# A minibinder on an ESX-1 secretion-associated protein

The starting design is a 91-residue minibinder whose two helices lie along a mostly helical target, an ESX-1 secretion-associated protein from Amycolatopsis taiwanensis. All structures and binding changes here are predicted by computation, and none is confirmed by measurement.

Target sequence: MYVHLPTLDKVKKNLESNAANVTDQAVAMKRFDTEDATAVGGRYGGAVVFGSADSDTRALGAKYNDMLHILSLVGTVFGQSIADAAESLGKAREHYHRTDTALAGE

Starting binder: MKRKDRKDAPEKERKSEKKVIKKKLKVVERQIKFWSSTLEQFEAALEEAKEVDKNDDDLFDKLSDALGAAKGNLAIVEALVEAIQARLDRV

The two are predicted to dock like this:
Amino acid sequence: MYVHLPTLDKVKKNLESNAANVTDQAVAMKRFDTEDATAVGGRYGGAVVFGSADSDTRALGAKYNDMLHILSLVGTVFGQSIADAAESLGKAREHYHRTDTALAGE
Amino acid sequence: MKRKDRKDAPEKERKSEKKVIKKKLKVVERQIKFWSSTLEQFEAALEEAKEVDKNDDDLFDKLSDALGAAKGNLAIVEALVEAIQARLDRV
């Protein structure tokens, strides 16, 4: 079956664009998580400390820290997978280009 | 004595800490919107790629798995936001 290289190139570029957006967002979220932990828990760093007033509020702080971590994983997992795929798509497109030329008999 | 520890002096501190958590949840909700949109755009691009290049199933399976993991984590974050908000409203 014939592959349209401009269409494949468009899809690869679109995936690469999404990887860049995800990576930028993941970096911004990781920075936010670090700054947020410092600001709420004071200067000592580490986990965000909410709810020193009672155990309910402390439990909410713990849940919030878990949520920030999982949110940062969205960016890192997705961004890395897209970056890996963009590299693989480039290699696959190069292979198709060579094969497509051979099949056309030109 | 005991009731005072749970009600009076901490109540002002609790309200202040709850305000901080609510503000931070608003920022998280904005991030959820951005990630949801990004995942939708990636999913559309992936579906188009599958229709154009039917010879690279292994690559697209890896991307589908990564997309599923990202969507799963985002859903967990959404549930945590709702759970945290519900507890804030009860306390």

Helix 1 of the binder runs from a salt bridge with target D54, past target M67 and F78, to target T7. A short loop passes target Y96, and helix 2 returns over target L89, F78, M67 and L60. Each trial alters the parent, meaning the best design so far.

## Helix 1 and its neighbours on helix 2

Trial 1 changes R to I at position 14, V to T at position 28 and L to F at position 59, and predicted binding deteriorates. Binder I14 cannot keep the arginine's salt bridge with target D54, and the more polar T28 only grazes target M67. Binder L59 rests on target A85, S88 and L89, whereas F59 keeps only A85. Any of these losses could be responsible.

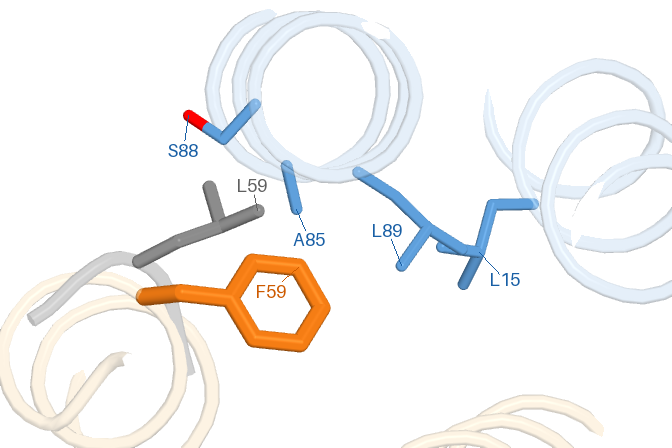
L to F at position 59 beside target L15, A85, S88 and L89, with the old side chain gray, the new one orange and target residues blue. Here and below, any dashes link polar atoms that lie close in one sampled model; the discussion ignores those that don't recur across predictions.

Trial 2 changes F to T at position 42, which boosts predicted affinity. The phenylalanine lies against target L15, N18, F78 and I82. Threonine gives up L15, keeps F78 and I82, and hydrogen-bonds to N18. With both a methyl and a hydroxyl, it probably suits a spot where a nonpolar patch meets an amide. This variant becomes the parent.

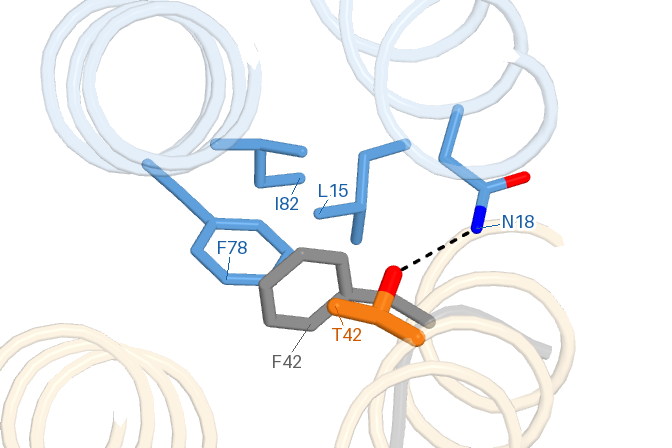
F to T at position 42, with target L15, N18, F78 and I82.

Trial 3 changes L to A at position 39 and L to I at position 59, and predicted binding stays put. Binder I59 covers target S88 and L89 as leucine does. The short A39 loses target F78, but the binder shifts and its T38 meets that ring, perhaps compensating. The parent is kept.

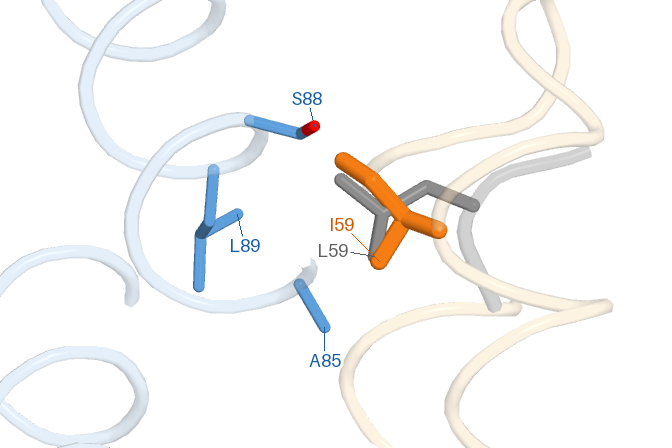
L to I at position 59, with target A85, S88 and L89.

Trial 4 changes E to S at position 17 and I to V at position 76, leaving computed affinity level with the parent's. Binder E17 lies on target F50 and T57; serine keeps F50 and trades T57 for V49, hydrogen-bonding to its backbone. Either residue at position 76 only brushes target I70. Neither change is carried forward.

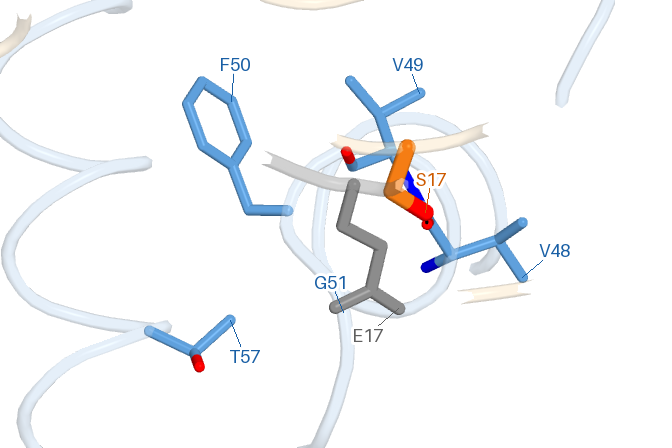
E to S at position 17, with target V48, V49, F50, G51 and T57.

## The connecting loop and the flanking helices

Trial 5 changes T to I at position 42 and V to L at position 52, and the variant is predicted to bind far less avidly than the parent. Isoleucine lacks the hydroxyl that bonds to target N18, and leucine adds bulk where binder V52 fits against target H4, T7 and L8. No reliable placement emerges, so the cause is open. The starting phenylalanine also lacks a hydroxyl, so that loss alone seems insufficient.

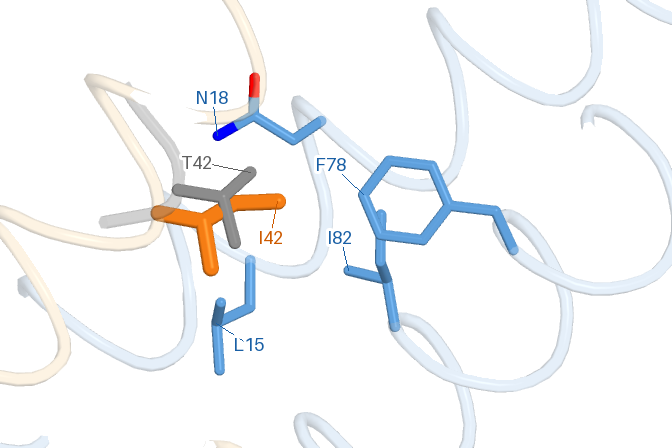
T to I at position 42, with target L15, N18, F78 and I82.

Trial 6 changes E to I at position 13, L to K at position 39 and R to E at position 87, and predicted affinity decreases. Binder position 13 makes no lasting contact either way, and K39 loses the leucine's hold on target F78. Binder E87 stays on target L60 but swaps a salt bridge with target D56 for a hydrogen bond to T57, as the whole binder shifts. Placing an acid near an aspartate may be part of the cost.

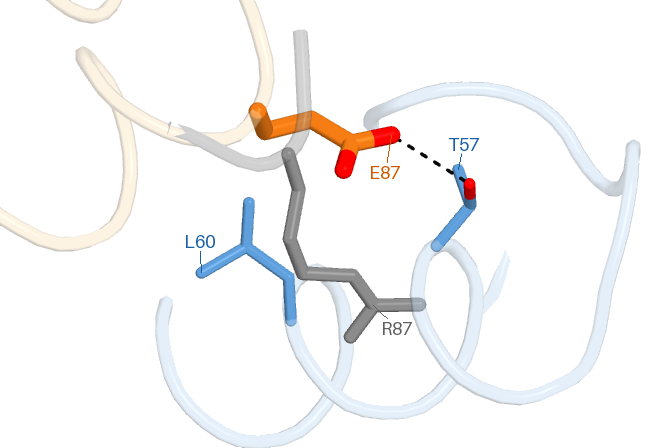
R to E at position 87, with target T57 and L60 and the old binder laid onto the new pose.

Trial 7 changes D to V at position 56 and L to S at position 67, and modelled binding deteriorates. Valine cannot make the hydrogen bond from binder D56 to target Y96. Serine, small and polar, hardly reaches target F78, which the leucine packs against. Both losses are plausible causes.

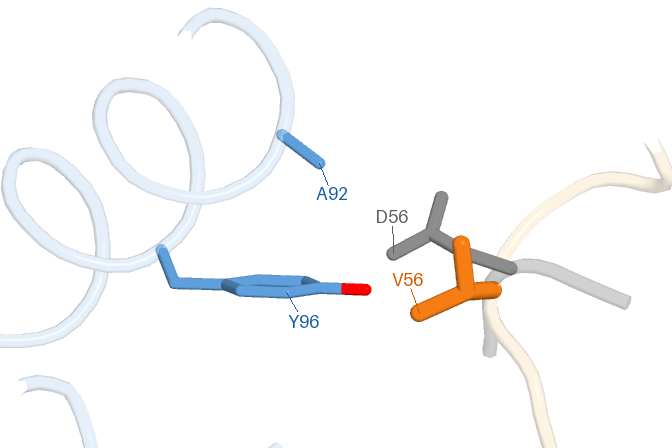
D to V at position 56, with target A92 and Y96.

Trial 8 changes L to T at position 59 and A to M at position 66, which severely compromises predicted affinity. Binder T59 keeps target S88 but leaves L89 for D84 and A85. Binder A66 scarcely meets the target, while methionine reaches target V77 and S81. The loop's hydrogen bond to target Y96 disappears, suggesting that the added contacts come with poorer seating at this end.

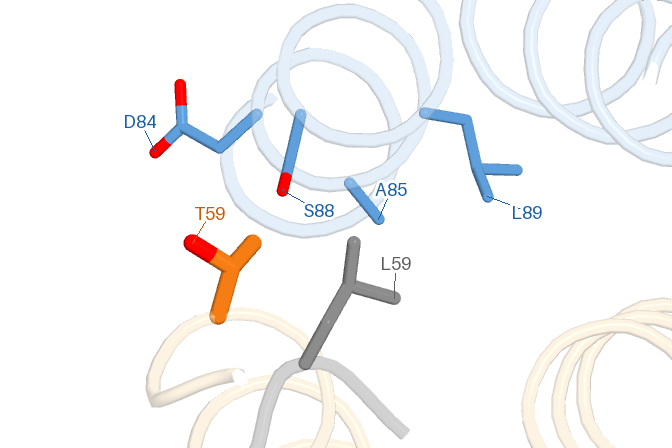
L to T at position 59, with target D84, A85, S88 and L89.

## The helix faces over target residues 67 to 85

Trial 9 changes I to T at position 76, and predicted binding stays put. Both side chains only skim target I70, so this looks like an edge position where polarity matters little. The parent is retained.

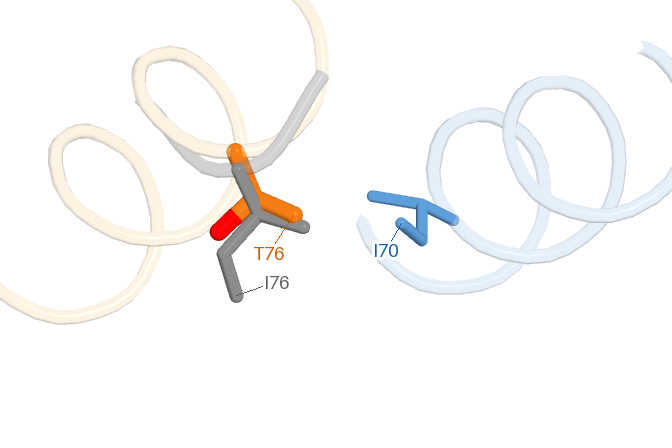
I to T at position 76, with target I70.

Trial 10 changes L to Y at position 63 and R to Y at position 87, putting computed affinity below the parent's. Binder L63 nests against target L15, I82 and A85. Tyrosine leaves L15 and I82, and hydrogen-bonds to target S88 and the backbone of D84 and A85. Binder Y87 keeps target L60 but has only a hydrogen bond to target D56. The new bonds apparently do not repay the lost nonpolar packing and charge pairing.

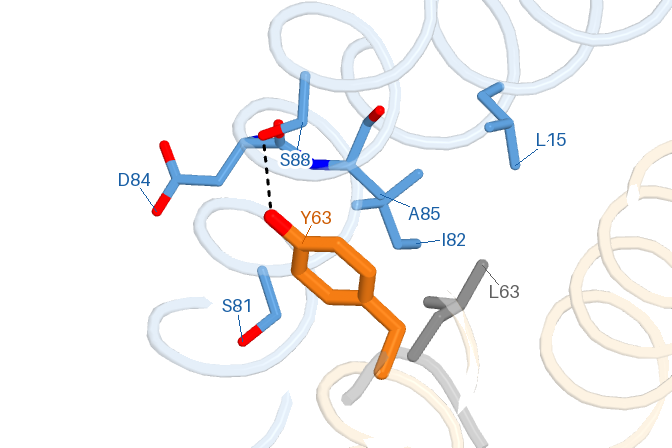
L to Y at position 63, with target L15, S81, I82, D84, A85 and S88.

Trial 11 changes L to E at position 25 and L to F at position 63, and the variant is expected to bind much less avidly. The charged E25 loses the leucine's contact with target M67. Binder F63 keeps only target A85, and binder R87 comes away from target D56 and L60. Both rings tried at position 63 leave target L15 and I82, hinting at a poor fit, though neither is tested alone.

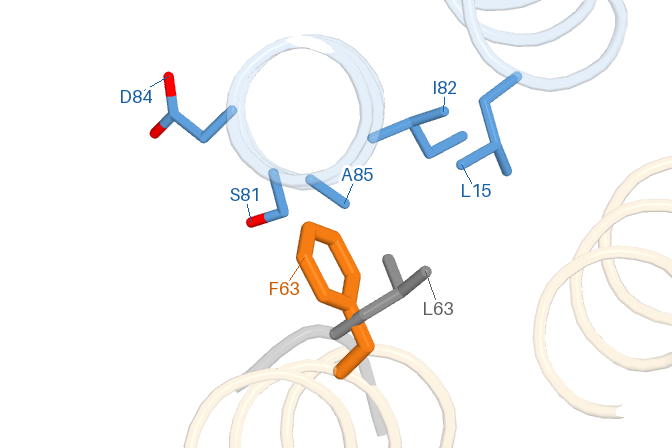
L to F at position 63, with target L15, S81, I82, D84 and A85.

Trial 12 changes W to M at position 35 and N to I at position 55, and predicted affinity decreases sharply. In the parent, binder W35 spreads over target Q25, L71, V74 and G75, and binder N55 touches target M1. The variant replaces a broad ring with a flexible chain and makes a loop residue nonpolar. Its position on the target is too uncertain to show which matters.

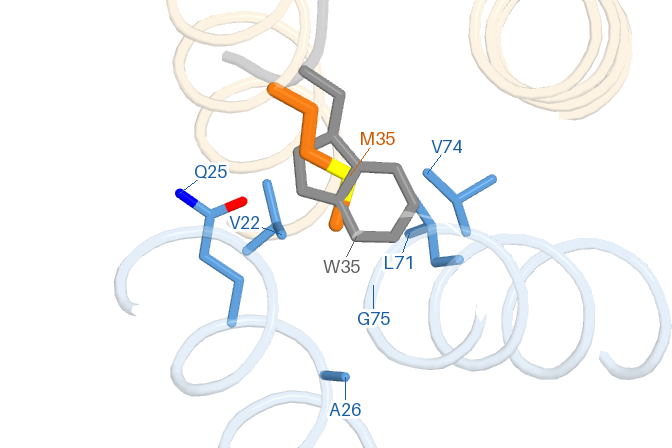
W to M at position 35, with target V22, Q25, A26, L71, V74 and G75.

Trial 13 changes L to Y at position 67, and predicted binding deteriorates. Tyrosine loses the leucine's packing on target F78 and finds no stable replacement, while the binder shifts. Since the smaller serine also loses that packing, leucine's size and nonpolar shape probably suit the site.

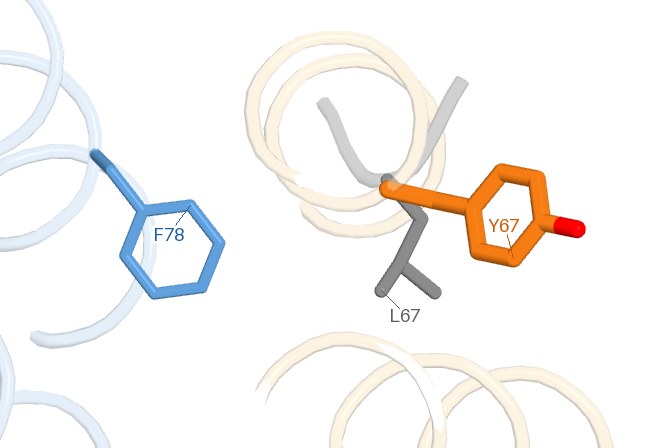
L to Y at position 67, with target F78.

## The flanks and centre of the contact surface

Trial 14 changes Q to S at position 41 and L to F at position 80, and the pair boosts predicted affinity. Binder Q41 hardly touches target N18, whereas the shorter serine hydrogen-bonds to it. Binder F80 keeps the leucine's contact with target M67 and extends to D66. Either the polar bond or the broader cover could help, and both changes pass into the new parent.

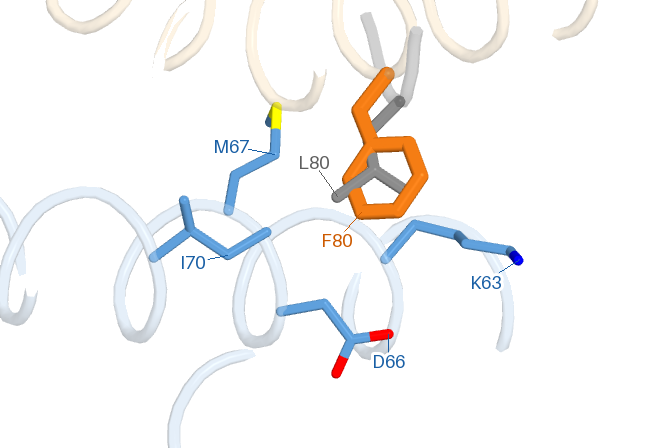
L to F at position 80, with target K63, D66, M67 and I70.

Trial 15 changes D to R at position 8, E to F at position 17 and W to T at position 35, and predicted binding goes up. Binder D8 has no lasting contact; arginine brings positive charge near target D54 and D56, though it only grazes them. Binder F17 exchanges the glutamate's hydrogen bonds to the backbone of target S52 and A53 for packing on F50, T57 and L60, a largely nonpolar surface suited to a ring.

Binder T35 gives up the tryptophan's broad packing and its hydrogen bond to target Q25, just brushing V22 and V74. Tryptophan is thus dispensable in this combination, but no single change can take the credit. All three are carried forward.

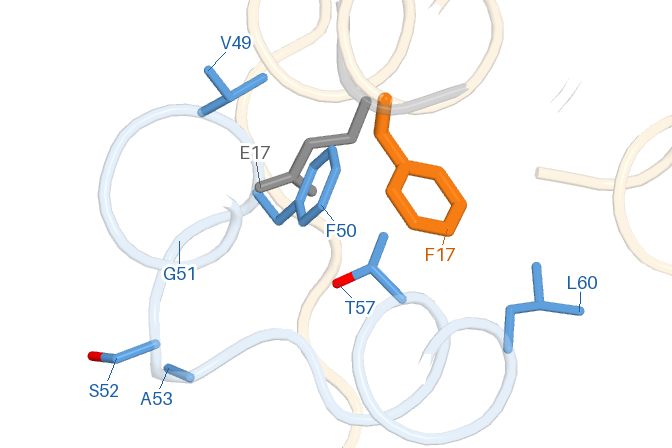
E to F at position 17, with target V49, F50, G51, S52, A53, T57 and L60.

Trial 16 changes A to V at position 70, and computed affinity falls far below the parent's. Binder A70 sits directly against target F78, and the variant has no dependable docking position. The likely reason is that valine's branched side chain needs more room than the ring leaves.

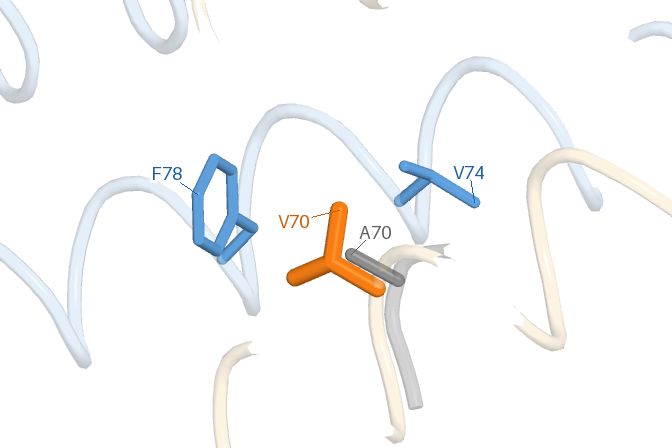
A to V at position 70, with target V74 and F78 and the variant laid onto the parent's pose.

Trial 17 changes A to Y at position 49, and the variant is predicted to bind less avidly than the parent. Alanine touches target V11, and tyrosine adds L8 and L89. However, binder V52 loses target H4 and L8, and binder D56 loses its hydrogen bond to target Y96. The ring seems to gain its contacts by displacing its neighbours.

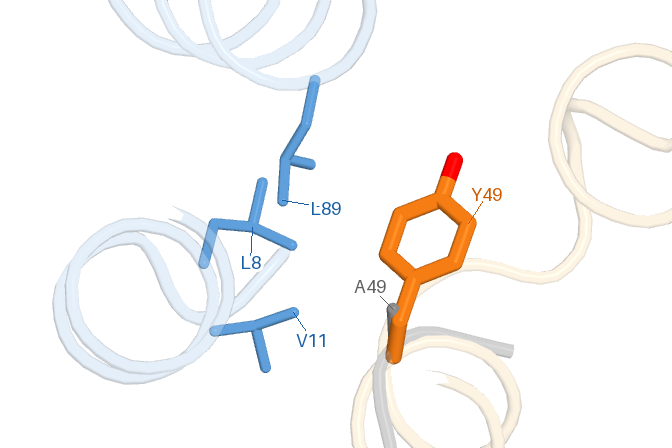
A to Y at position 49, with target L8, V11 and L89.

## The whole interface

The best design comes from trial 15 and differs from the start by R8, F17, T35, S41, T42 and F80. It is predicted to bind far better than the starting design, with a confidently modelled interface.

Final binder: MKRKDRKRAPEKERKSFKKVIKKKLKVVERQIKFTSSTLESTEAALEEAKEVDKNDDDLFDKLSDALGAAKGNLAIVEAFVEAIQARLDRV

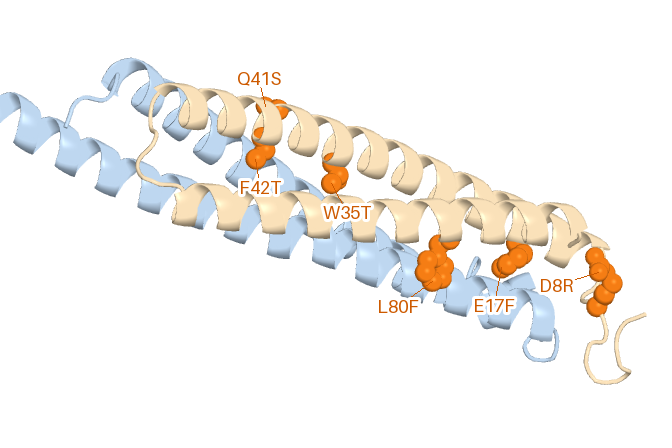
The final complex, with the target pale blue, the binder pale orange and side chains that differ from the start as orange spheres.

The predictions favor a close fit around target F78, with alanine at binder position 70, leucine at 67 and threonine at 42. These preferences rest on single changes, as does that for a small residue at 49. Target N18 is met by short hydroxyl side chains at binder positions 41 and 42.

Less directly, the predictions favor phenylalanine at binder position 17, over target F50 and L60, and at 80, over target M67. They also support leucine at 63, leucine or isoleucine at 59, aspartate at 56 for target Y96, and arginine at 87 for target D56. Binder position 76 is tolerant.

What they disfavor is extra bulk at binder positions 49, 67 and 70, and probably rings at 63 or loss of the positive charge at 87. On this target, new contacts appear to pay when they leave the neighbouring packing largely in place.